Recognition of a basic, aromatic surface by an antibody Fv

A surface that mixes lysines and arginines with exposed aromatic rings poses two problems for a binder. Its charges are costly to strip of water, while its rings offer little until something fits closely against them. The site considered here, on a bacterial DUF559 domain-containing protein, was of this kind.

Target sequence: MANVFNQNKQRILRQNLRNDMPHAEKELWFYLRKNQLGVKFRRQHGIGNYVVDFFCSERKLVIEIDGNSHFSIEAQQYDEARNLFMENLGIKVIRFTNQDVLDNCDNVLLCIKKYI

Starting antibody Fv: VH: QVQLVESGGGVVRPGRSLRLSCAASGFTFSSYNMNWVRQAPGKGLEWVAYIKRGTGDKYYRDSVKGRFTISRDDSKNTLYLQMNSLRTEDTAVYYCARIESEDPDEPDDDDGMAVWGLGTTVTVSS VL: DIVMTQSPLSLSVTPGEPASISCRSSQSSPKSTVRRPPDWYLQKPGHSPQLLITLSKIRASGVPDRFSGSGSGTEYTLKISRVEAEDVGVYYCMQEYGNTYTFGQGTKLEIK

All structures and changes in binding came from computation, not experiment. Antibody residues are marked HC for the heavy chain or LC for the light chain, and unmarked residues belong to the target. Numbering is sequential along each chain and follows no antibody convention.

In the starting design, which served as the first template, CDR-H3 set acidic side chains against K26, R33 and K34 and also touched W29. CDR-L1 lay against the helix bearing H23, F30 and Y31, while CDR-L2 met R33, K34 and Q36. Each mutant was compared with the current template and replaced it only if predicted to bind better.

The model indicated that HC D111E greatly weakened the interface. The aspartate had formed salt bridges with R33 and K34 and rested against the latter, whereas the mutant could not be placed reliably on the target. Since the charge was conserved, the extra methylene probably pushed the carboxylate out of position. The template was kept.

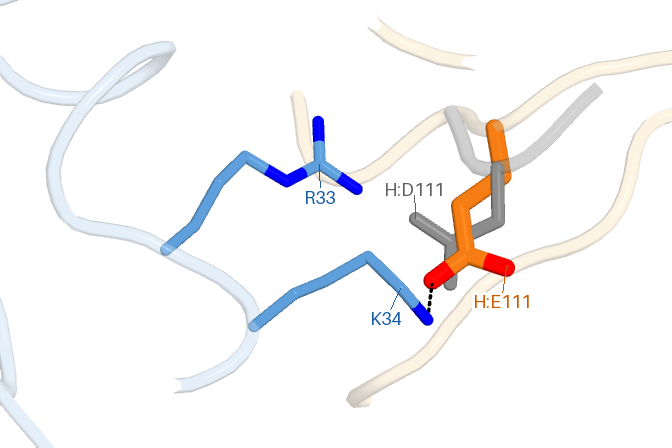
HC D111E is shown near R33 and K34, with the old side chain gray, the new one orange and target residues blue. Dashes in these pictures mark polar contacts in a single prediction; the text counts only contacts that most of the models share.

Within the antibody, LC R36A decreased the predicted affinity. This CDR-L1 arginine had lain against F30, and without it no dependable binding geometry emerged. Arginine can cover an aromatic ring with its long stem and flat guanidinium group, a surface that alanine presumably could not replace.

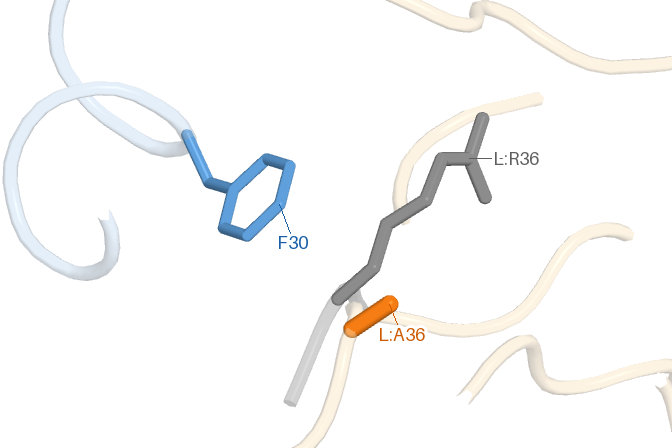
LC R36A is shown beside F30, with the mutant laid onto the template's pose.

The mutant combining HC E106F and LC K31Y looked like an improvement in the calculations. At HC 106, glutamate had touched W29, and phenylalanine reached both W29 and R43. LC K31 had made a backbone hydrogen bond to H23, but the tyrosine held no lasting contact. A ring suits both tryptophan and arginine as neighbours, making the HC mutation a plausible contributor, although neither was tested alone. This mutant became the template.

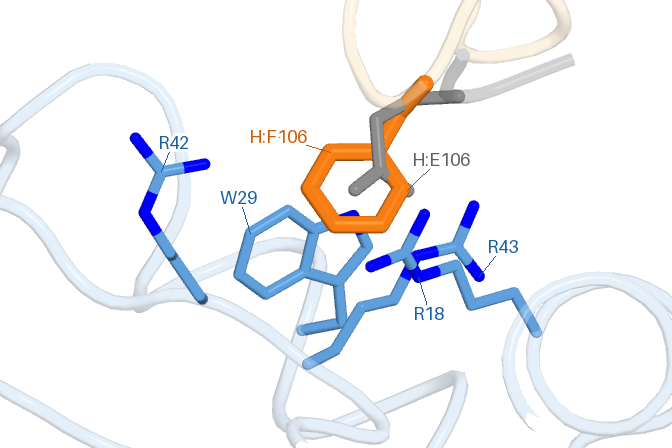
HC E106F is shown with R18, W29, R42 and R43.

For HC D109F with LC I58F, the upshot was that predicted binding deteriorated sharply. HC D109 had hydrogen-bonded to W29, formed a salt bridge with R33 and lain against both, while LC I58 had contacted K34 and Q36. The mutant gave no trustworthy complex. Phenylalanine could make neither of the aspartate's polar bonds, though the second ring may have added to the cost.

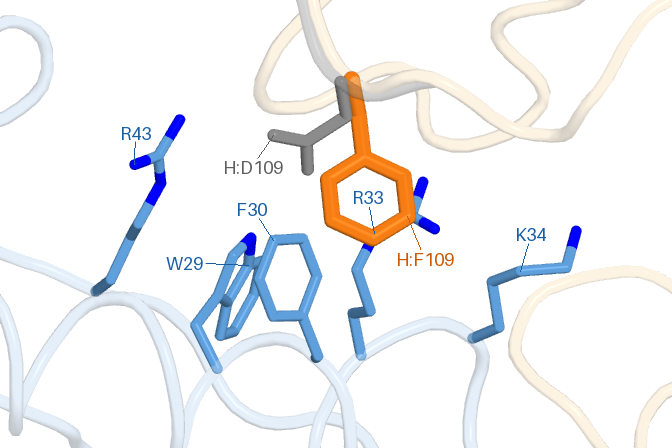
HC D109F is laid onto the template's pose among W29, F30, R33, K34 and R43.

On HC D103Q, HC F106Q and LC P37W together, the computed verdict was strongly destabilizing for binding. In the template, HC D103 paired with K40, HC F106 covered W29 and R43, and LC P37 fitted against target F30 and Y31. The mutant's placement was uncertain, so the lost charge, the lost ring and the bulk replacing proline all remained possible causes.

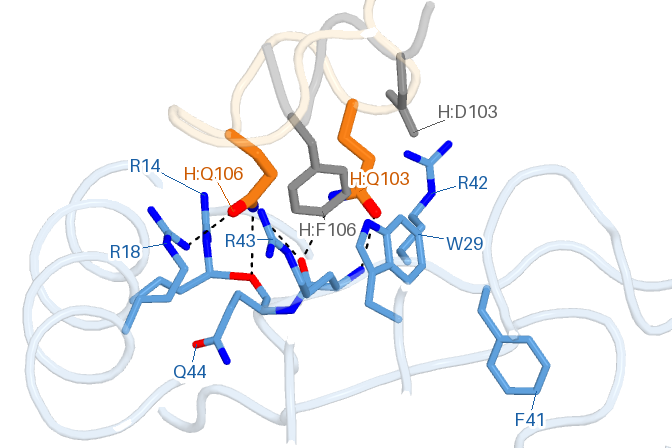
HC F106Q and HC D103Q are shown with target residues including W29, R42 and R43.

It seemed from the model that LC R36I and LC L55Y, placed in the template, were unfavorable to binding. The original residues had touched F30 and R33, respectively. The antibody now sat differently, with LC I36 against K34 and Q36, and LC Y55 against K34 and N35. The shift suggested that the new pair fitted the original arrangement poorly, and neither mutation was kept.

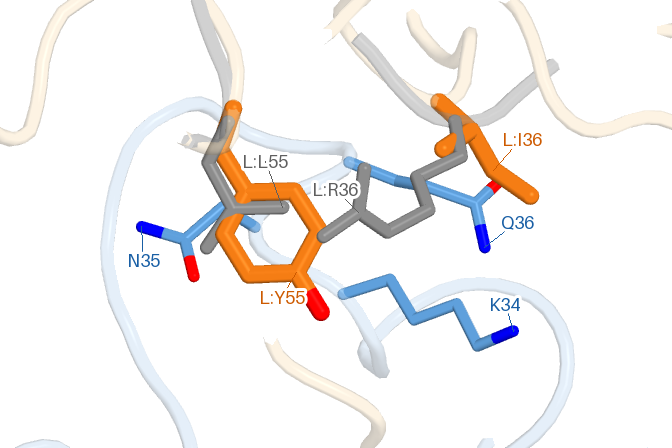
LC L55Y and LC R36I are shown with K34, N35 and Q36, with the template laid onto the new pose.

According to the model, HC D109Y severely weakened the interface. The aspartate's bonds to W29 and R33 gave way to a complex with no well-defined arrangement. Here an aromatic substitution at this position was harmful by itself. Taken with the earlier phenylalanine mutant, this suggested a need for a compact carboxylate, which a hydroxyl on a large ring could not imitate.

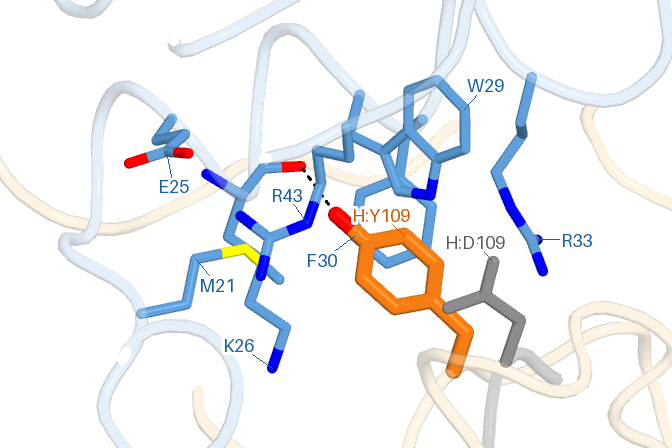
HC D109Y is shown with target residues including K26, W29, F30 and R33.

Together, HC F106Y, LC T33Y and LC K57R increased the antibody's predicted affinity. HC Y106 preserved the packing against W29 and R43 and added a hydrogen bond to the R43 backbone, as its hydroxyl would allow. LC 33 only grazed H23 before and after. LC K57 had brushed Q36, whereas the arginine lay against target Y31. Elsewhere, LC P30 met L102, LC R35 met E27, and framework residue LC S72 hydrogen-bonded to D106. No single mutation could be credited, and all three entered the template.

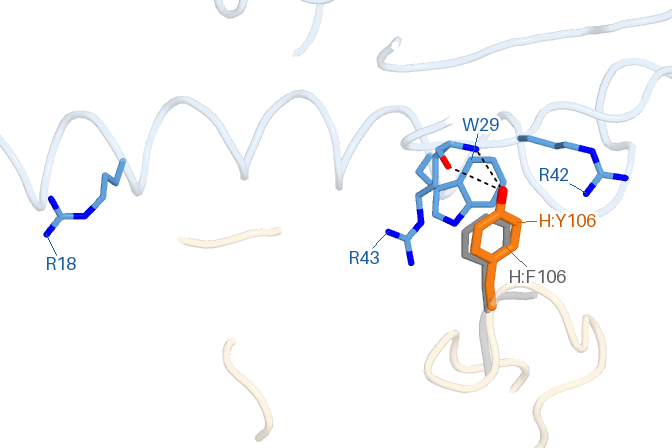
HC F106Y is shown with R18, W29, R42 and R43.

The mutant carrying HC D103E, HC Y106R and HC D110N looked like a long step backward in the calculations. HC 103 lost its salt bridge to K40, and HC 110 its faint contact with R33. At HC 106, the packed ring was replaced by a positive charge near R18 and R43, a likely source of repulsion. Although HC E102 gained a bridge to R33, HC D105 lost its bridge to R42, and HC D109 lost its bond to W29 and its packing against R33.

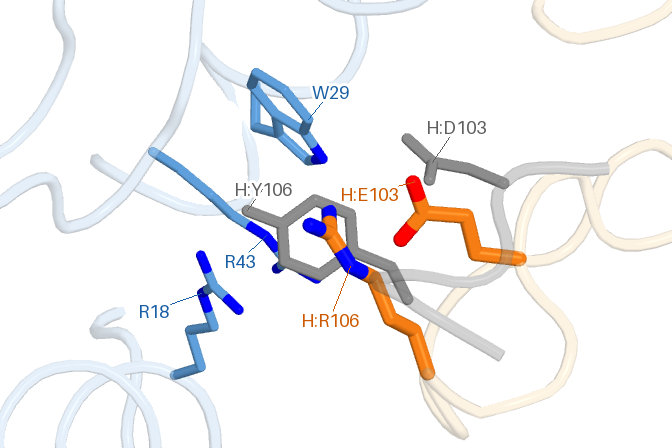
HC Y106R and HC D103E are shown with R18, W29 and R43, with the template laid onto the new pose.

For LC Y31M, LC R36M and LC P37Y, the result was a steep decline in predicted binding. By this stage LC Y31 had a backbone hydrogen bond to H23, packing against L102 and a hydrogen bond to target D103. LC R36 and LC P37 both covered F30, and the proline also touched target Y31. No credible arrangement was found for the mutant, perhaps because so much of the CDR-L1 contact surface changed at once.

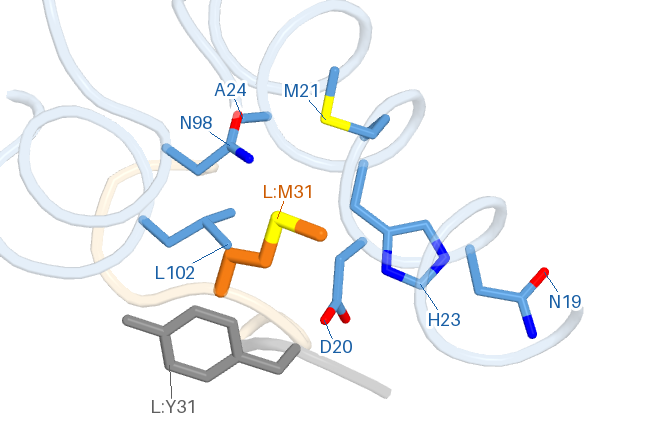
LC Y31M is laid onto the template's pose near target residues including H23, N98 and L102.

On HC D105T with HC D110I, the computed verdict was destabilizing for binding. The salt bridge from HC 105 to R42 dwindled to a glancing contact, while HC 110 stayed at the fringe of R33. LC Y31 also lost its backbone bond to H23. Removing two negative charges beside a basic surface was the likely cost, and the template stood.

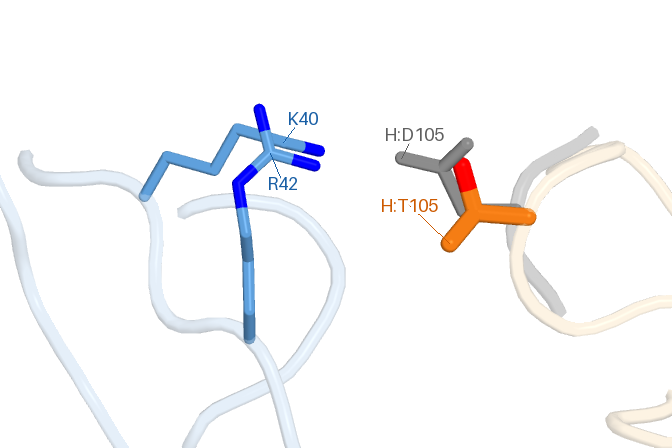
HC D105T is shown with K40 and R42.

It appeared from the model that LC V34A, placed in the template, was favorable to binding. Valine had contacted H23, K26 and F30. Alanine retained the first two and exchanged F30 for E27, while LC P30 parted from L102. The smaller side chain may have let the loop settle more comfortably against the helix. This mutant became the template.

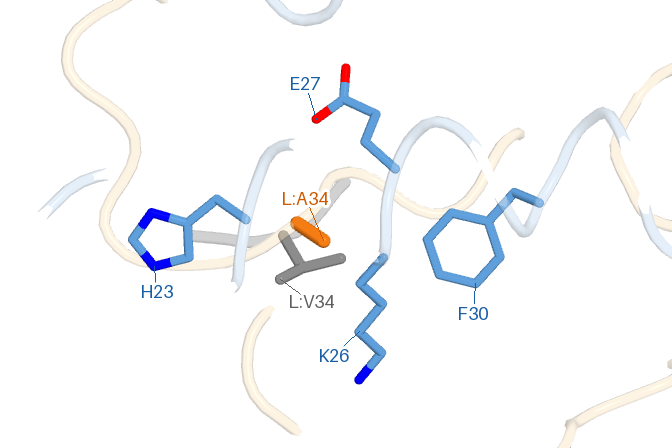
LC V34A is shown with H23, K26, E27 and F30.

The model indicated that LC S32D, LC Y33W and LC I58T together weakened the interface. LC 32 kept its backbone bond to H23, and LC 33 still only skimmed that residue. At LC 58, threonine held K34 but gave up Q36. Packing was also lost between LC A34 and H23 and between LC R57 and target Y31. These losses apparently outweighed the renewed contacts of LC P30 with L102 and of LC Y31 with target D103, though the blame could not be apportioned.

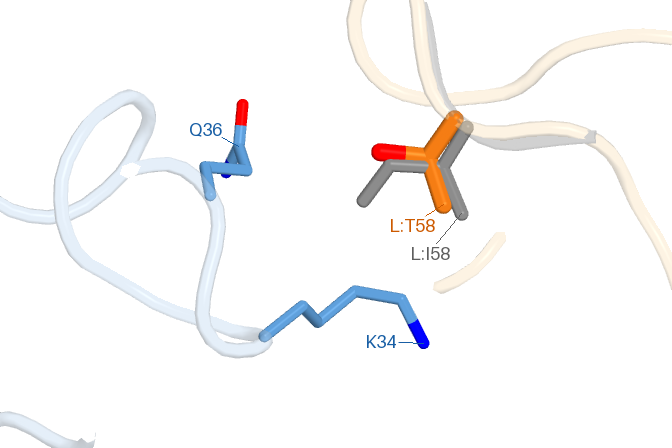
LC I58T is shown with K34 and Q36, with the template laid onto the new pose.

Within the antibody, LC A34T lowered the predicted affinity. Of alanine's partners H23, K26 and E27, threonine retained only K26. LC Y31 lost its backbone bond to H23 while gaining a bond to target D103, and LC P30 regained L102. Threonine and valine both branch at the beta carbon and both ranked below alanine, which suggested limited room near the backbone.

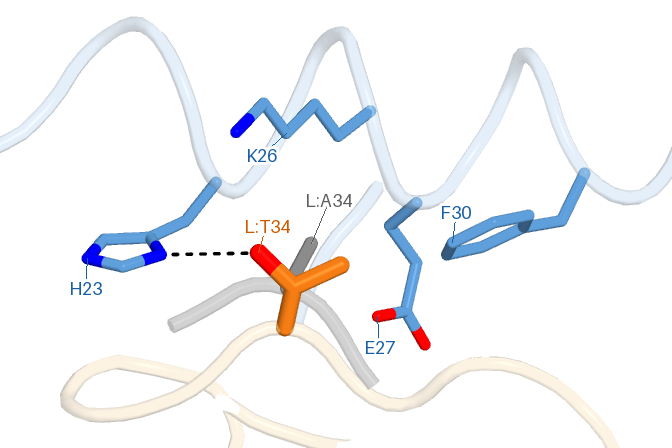
LC A34T is shown with H23, K26, E27 and F30.

The best design was therefore the template established by LC V34A. It differed from the start by HC E106Y, LC K31Y, LC T33Y, LC V34A and LC K57R, ranked far above it, and had a confidently predicted interface.

Final sequence: VH: QVQLVESGGGVVRPGRSLRLSCAASGFTFSSYNMNWVRQAPGKGLEWVAYIKRGTGDKYYRDSVKGRFTISRDDSKNTLYLQMNSLRTEDTAVYYCARIESEDPDYPDDDDGMAVWGLGTTVTVSS VL: DIVMTQSPLSLSVTPGEPASISCRSSQSSPYSYARRPPDWYLQKPGHSPQLLITLSRIRASGVPDRFSGSGSGTEYTLKISRVEAEDVGVYYCMQEYGNTYTFGQGTKLEIK

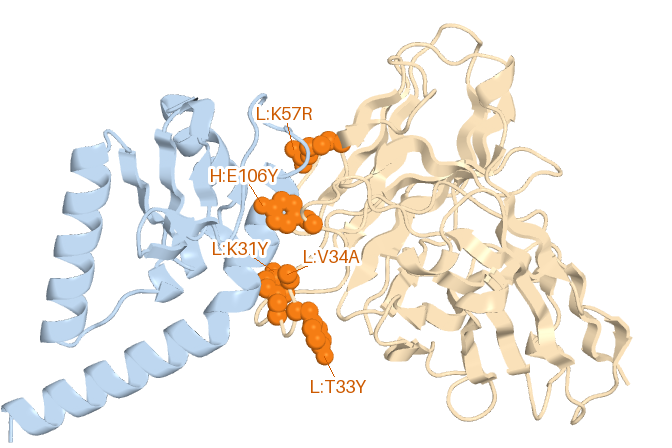
The final complex is shown with the target pale blue, the antibody pale orange and side chains that differ from the start as orange spheres.

The predictions favored an acidic CDR-H3 facing the target's basic loop, with HC E102 at K34, HC D103 at K40, HC D105 at R42, HC D109 at R33 and W29, and HC D111 at R33 and K34. The evidence for aspartate was clearest at HC 109 and HC 111, where single mutations were very costly. Amid these charges, the preferred designs placed an aromatic ring at HC 106 against W29 and R43, with tyrosine adding a hydrogen bond.

On the light chain, the predictions favored a small residue at LC 34 and the long arginine at LC 36 over F30. LC Y31, LC P37, LC L55, LC R57 and LC I58 extended the packing, although these were varied only in combination. The changes to avoid were lengthening HC D111, putting a ring at HC 109, truncating LC R36 and branching at LC 34. Less certainly, the predictions also counselled against neutralizing the other CDR-H3 acids, placing a positive charge at HC 106 or adding bulk at LC 37.